Student: The target is the C2 domain of mouse Synaptotagmin-17: ELGELLLSLNYLPSAGRLNVDIIRAKQLLQTDVSQGSDPFVKIQLVHGLKLVKTKKTSFLRGTIDPFYNESFSFKVPQEELENASLVFTVFGHNMKSSNDFIGRIVIGQYSSGPSESNHWRRMLNTHRTAVEQWH

The starting minibinder is: LVIDQFLQQRLQQLQQAAVDARRSGAGAATLRRAIMYAAFFKRILEITNKNDRREAAAGGSLSQDKDVEEND

Predicted structure:
């Protein structure tokens, strides 16, 4: 049980912007039995097969139920949207050693599963409002 | 959220789907989509493994050298 991540997607065609909100996570895998985790989320925009941009949330100390409410905007012209994918990776931050991998999903042209593919499709078909979903 | 073992299994399934599409005589567009889907996951697993190693090697600092930004 790795946990779940709540995020929203909103595409603004006139601006050519893909907006991603990392809202919160729950029940994340605890990577340090005695001290909990200091989780953060890495977001990578991929065009076709090429990594284009990486963004990260802050890490939040001592929790497996972090509330981020952090927003990110990626430049994705409308003609490139059909070839865009987002990779979300949750890590536990560690001040004294390497960060701990917790979990990952892929949402976009290519998706890690049907739920992720459904989220992308709903974003593409929903106008004026962000589409939010747990993964 | 899934572990990378799940994504590795996904890659194997997509590779098999591309093989099956070729053997069944699928149309060119269908075959290409199956091949590219597999190529994507193979590439993503390569990219994430490399980036995860960098995150691990950086240790207790979130600050690596700089964001990976590639303008096209």

Tutor: All structures and binding outcomes here are predictions, with no measurements behind them.

Student: Binder Arg10, in helix 1, only grazes target Ser111 and Ser112. Does R10Y help, hurt, or make no difference?

Tutor: It is predicted to be neutral. Tyrosine brushes those serines just as lightly, so the starting design remains the parent, the design we build on.

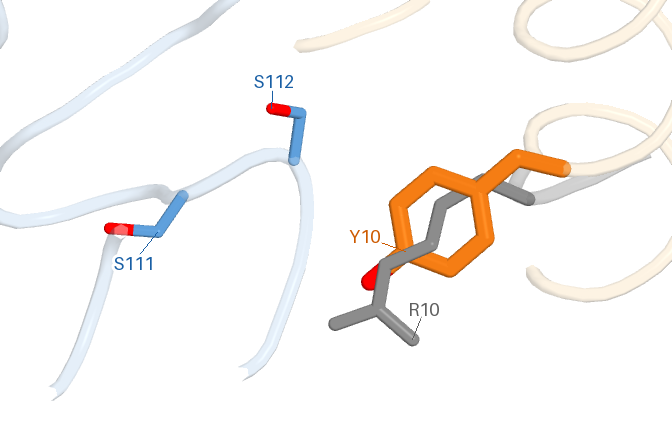
R10Y beside target Ser111 and Ser112, with the old side chain gray, the new one orange and target residues blue. Each close-up shows one of several predicted models, with close polar atoms joined by dashes; only those that persist from model to model count as bonds in the text.

Student: Binder Val2, in the opening loop, shares a backbone hydrogen bond with target Arg104, and Asp4 in helix 1 forms a salt bridge to that arginine. Is V2M+D4Q worth synthesizing for tighter binding?

Tutor: Likely yes: predicted binding is far better, and this becomes the parent. Met2 keeps the backbone bond and reaches target Ser112, while Gln4 trades the salt bridge for packing against target Phe101. Binder Arg10 also gains a hydrogen bond to the target's Ser111 backbone. The added contacts may outweigh the lost charge pair, but neither substitution can be credited alone.

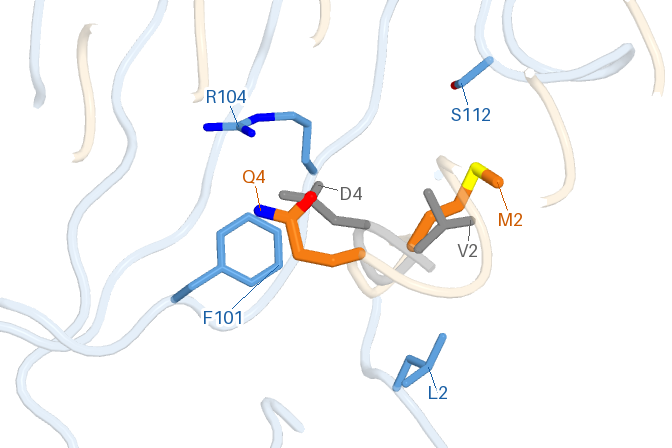
V2M+D4Q with target Leu2, Phe101, Arg104 and Ser112.

Student: Binder Glu55, in helix 2, forms salt bridges with target Lys42 and Lys56. Does E55L leave binding better or worse than the parent's?

Tutor: Far worse, by prediction. Leucine only skims target Lys42 and Asn99, and the binder shifts position. These lysines probably need a negative partner, which a hydrocarbon cannot supply.

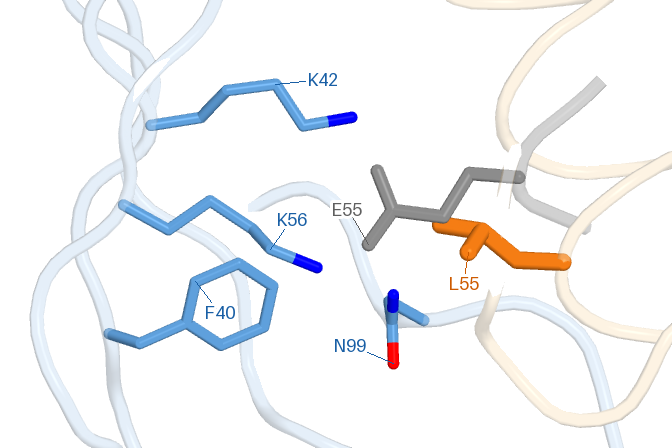
E55L with target Phe40, Lys42, Lys56 and Asn99.

Student: Leu62, in the binder's tail loop, rests on target Phe40 and Lys56. Which binds more strongly, L62G or the parent?

Tutor: Neither; they look equivalent in the predictions, so the parent stays. Glycine makes no lasting contact, and the tail also lets go of target Lys53 and Thr54, suggesting that its grip contributes little.

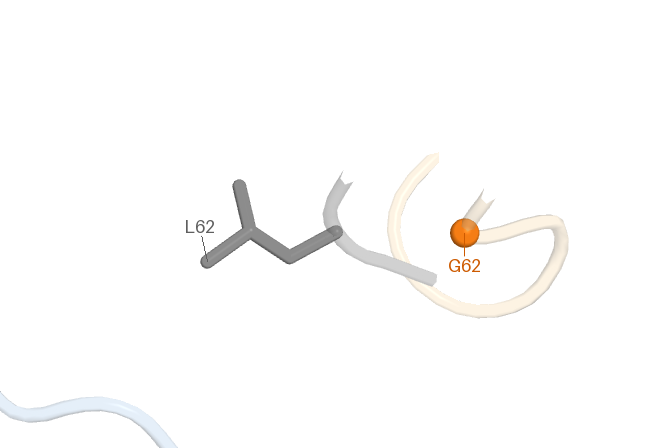
L62G, with the old binder overlaid on the new pose and no target residue near enough to draw.

Student: Binder Thr48, in helix 2, sits against target Gln44 and Val87. Can you tell me whether T48Y improves or worsens binding?

Tutor: It worsens predicted binding. Tyrosine lies instead against target Thr89, Phe91, Phe101 and Arg104. The binder shifts, and its Met2 and Arg10 lose contacts at target Ser111 and Ser112. The ring may be too bulky for threonine's place.

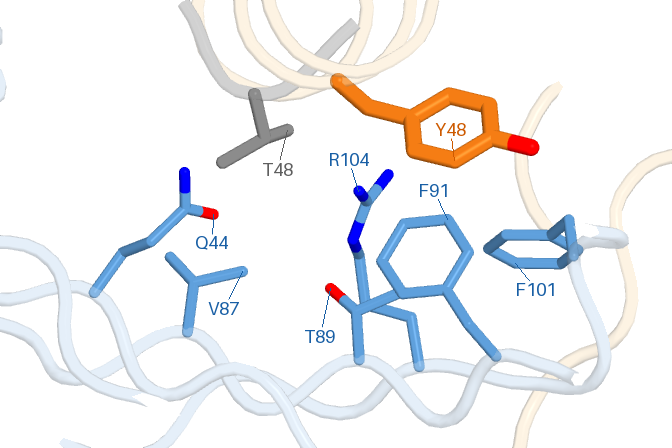
T48Y with target Gln44, Val87, Thr89, Phe91, Phe101 and Arg104.

Student: Binder Leu7, in helix 1, leans on target Arg104. How would you rate L7E: helpful, harmful or neutral?

Tutor: Harmful, the predictions say. Glutamate gains a salt bridge to Arg104 and touches target Phe101, but the pose moves, separating binder Met2 from target Ser112 and binder Ile44 from target Val106. The charge pair apparently fails to repay the disturbed packing.

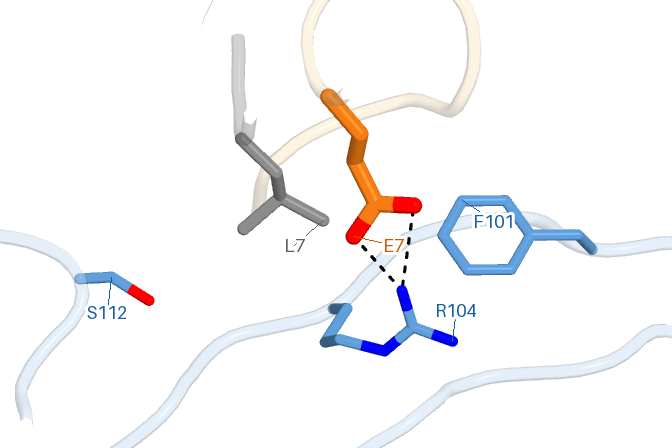
L7E with target Phe101, Arg104 and Ser112.

Student: Val68, in the binder's tail, makes a backbone hydrogen bond with target Thr54. Is V68F worth making if I want tighter binding?

Tutor: Probably not; computed binding looks unchanged. Phenylalanine finds no stable partner, and binder Glu69 loses its salt bridge to target Lys53. Again the tail contacts seem dispensable.

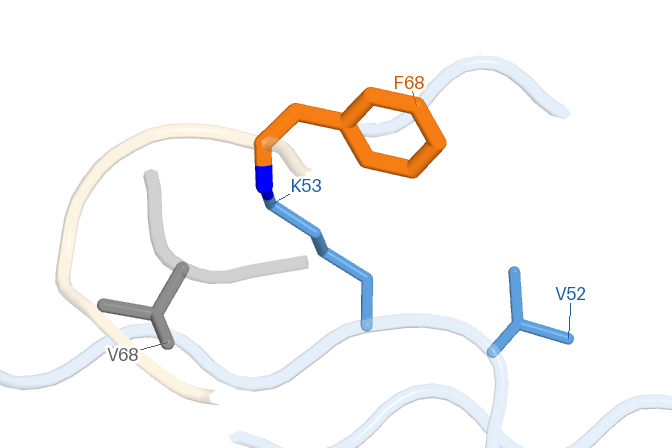
V68F near target Val52 and Lys53, with the old binder overlaid on the new pose.

Student: Binder Tyr37, in helix 2, contacts target Tyr110 and hydrogen-bonds to the Ser111 backbone, while tail residue Ser63 has no steady partner. Is Y37W+S63D better or worse than the parent?

Tutor: It is expected to bind far worse. Trp37 touches both target residues but lacks the hydrogen bond, Asp63 stays unengaged, and the binder shifts, losing Arg10's bonds to the same target loop. Removing tyrosine's hydroxyl is a plausible cause, though this candidate doesn't separate the substitutions.

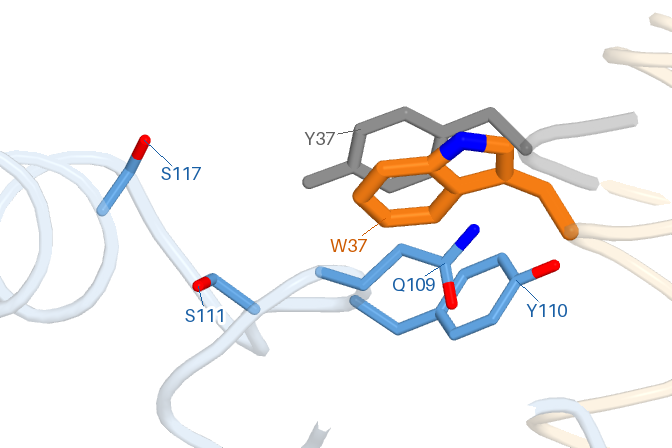
Y37W with target Gln109, Tyr110, Ser111 and Ser117.

Student: Binder Phe41, in helix 2, nestles against target Val106, Ser111 and Ser112. How does F41P rank against the parent?

Tutor: The parent is predicted to bind far more strongly. The candidate cannot be placed reliably on the target, so its contacts are unknown. Proline removes the aromatic surface and, lacking a backbone NH, probably disrupts the helix too.

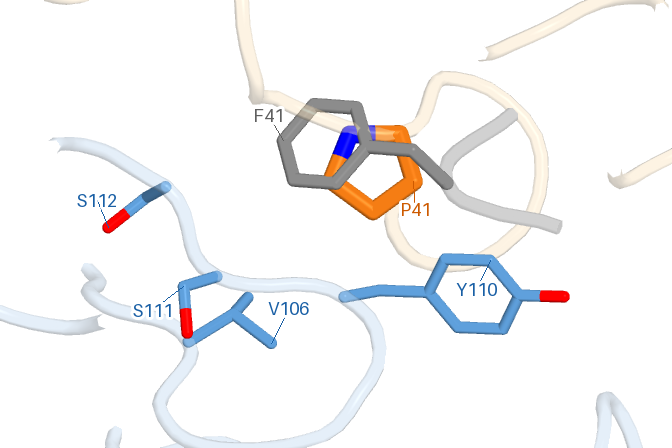
F41P with target Val106, Tyr110, Ser111 and Ser112.

Student: Back to binder Glu55, paired with target Lys42 and Lys56. Does E55F improve or worsen binding?

Tutor: It greatly worsens modelled binding. Phenylalanine holds no steady contact, and the pose shifts. With both aliphatic and aromatic replacements faring badly, the negative charge is probably what counts.

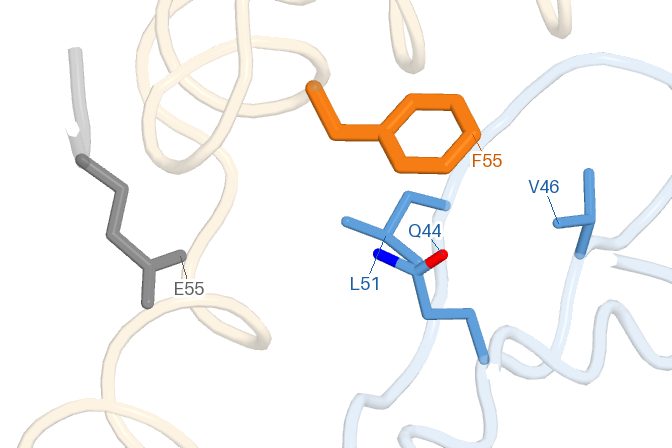
E55F with target Gln44, Val46 and Leu51, the old binder overlaid on the new pose.

Student: The binder's own Phe40, in helix 2, lies against target Gly48, Leu49 and Tyr110. Does F40M help, hurt, or do neither?

Tutor: It helps predicted binding, and this candidate becomes the parent. Methionine touches the same residues, so the contacts don't explain the gain. Its flexible chain may simply fit more comfortably than a rigid ring.

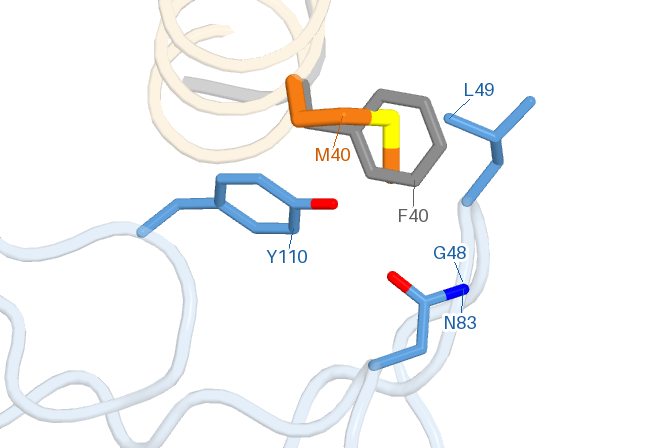
F40M with target Gly48, Leu49, Asn83 and Tyr110.

Student: Binder Met36, in helix 2, touches target Tyr110, and the terminal Asp72 has no lasting contact. Would M36I+D72E be worth synthesizing for affinity?

Tutor: Probably not; predicted binding is about level, and the parent stays. Ile36 still meets Tyr110, while Glu72 only brushes target Arg17 and Ser73. Both substitutions preserve chemical character, which may be why little changes.

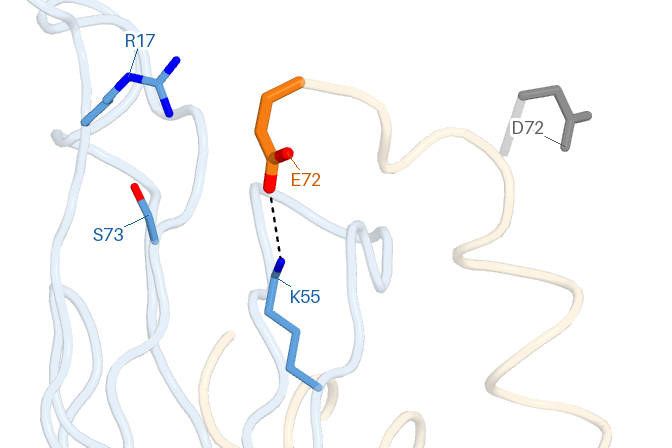
D72E near target Arg17, Lys55 and Ser73, with the old binder overlaid on the new pose.

Student: Binder Arg10 now rests on target Ser112 and hydrogen-bonds to the backbones of Ser111 and Ser112. Tell me whether R10L binds better or worse.

Tutor: Far worse, as computed. Leucine still touches Ser112, but its side chain cannot donate hydrogen bonds, and binder Asn49 also loses its bond to target Arg104. R10Y was probably tolerated because, in the starting design, arginine had no such bonds to lose.

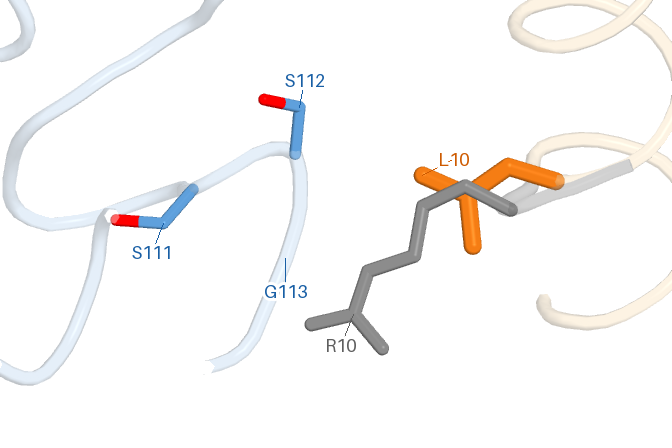
R10L with target Ser111, Ser112 and Gly113.

Student: In binder helix 2, Asn49 hydrogen-bonds to target Arg104, while Asn51 bonds to target Lys42 and Gln44 and touches Leu51. Which is stronger, N49Y+N51Y or the parent?

Tutor: The parent, by prediction. Tyr49 has no steady contact, and Tyr51 keeps only the packing against Leu51. Short amides probably suit these polar partners better, although either substitution could account for the loss.

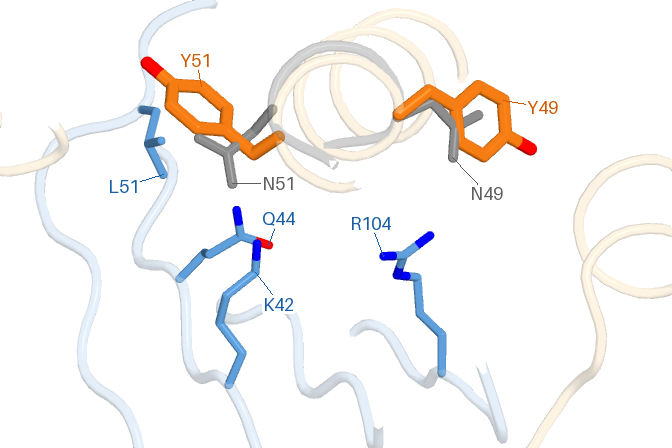
N49Y+N51Y with target Lys42, Gln44, Leu51 and Arg104.

Student: Binder Gln4 contacts target Phe101, and binder Met40 meets target Gly48, Leu49 and Tyr110. Does Q4I+M40L improve or worsen binding?

Tutor: It sharply worsens predicted binding. Ile4 retains Phe101, while Leu40 keeps Leu49 and Tyr110 but misses Gly48. Binder Ile47 also loses target Lys50, and binder Thr48 a hydrogen bond to target Arg104. Branched side chains may fit poorly here, but these modest changes don't fully explain the drop or single out either substitution.

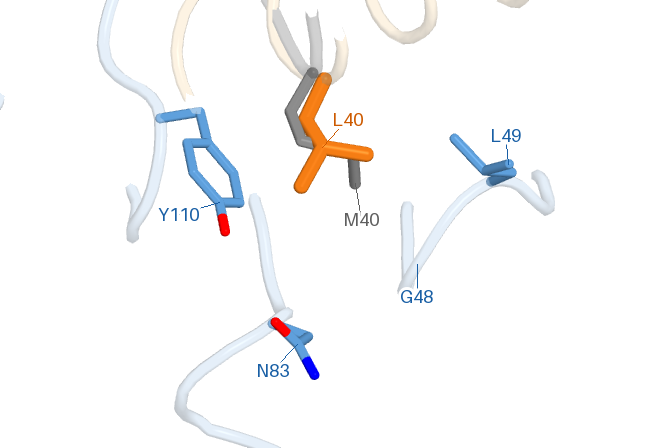
M40L with target Gly48, Leu49, Asn83 and Tyr110.

Student: Ile3, in the binder's opening loop, makes only glancing contact with target Leu2, Phe101 and Ile102. Rate I3S: helpful, harmful or neutral?

Tutor: Helpful in the predictions, so it is carried forward. Serine merely grazes Leu2 and Phe101, and some contacts elsewhere disappear, including binder Arg10's bond to target Ser111. The contacts don't explain the gain; perhaps a small polar residue suits a position with so little to pack against.

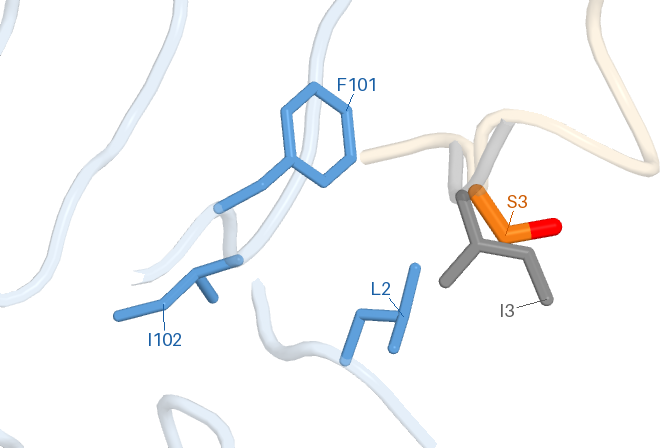
I3S with target Leu2, Phe101 and Ile102.

Student: Which design ranks best overall?

Tutor: The one carrying V2M+I3S+D4Q+F40M, which has a confidently modelled interface and is predicted to bind far better than the start: LMSQQFLQQRLQQLQQAAVDARRSGAGAATLRRAIMYAAMFKRILEITNKNDRREAAAGGSLSQDKDVEEND

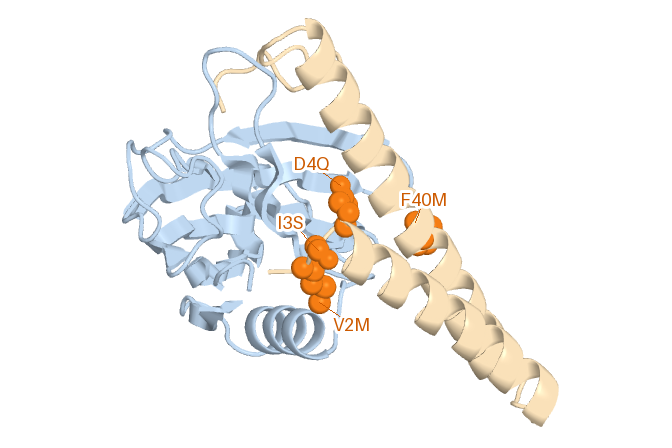
The final complex, with the target pale blue, the binder pale orange and side chains that differ from the start as orange spheres.

Student: What does this target want from a binder?

Tutor: The predictions favor a hydrophobic face on helix 2, where binder Met40, Phe41, Ile44 and Ile47 cover target Leu49, Leu51, Val106 and Tyr110. Methionine is preferred to phenylalanine at 40, and compact threonine to tyrosine at 48.

Around that face, they favor polar partners. Binder Arg10 and Tyr37 donate hydrogen bonds to the target backbone at Ser112 and Ser111. Binder Asn49, Asn51, Asp52 and Glu55 meet the positive patch of target Lys42, Lys56 and Arg104, with the clearest evidence for an acid at 55. Near the binder's N-terminus, they favor Met2 together with Gln4, serine at 3 and leucine at 7.

They argue against hydrophobic replacements for Glu55 or an engaged Arg10, proline at 41, glutamate at 7, and exchanging both asparagines for bulky rings. The tail substitutions offer no predicted gain.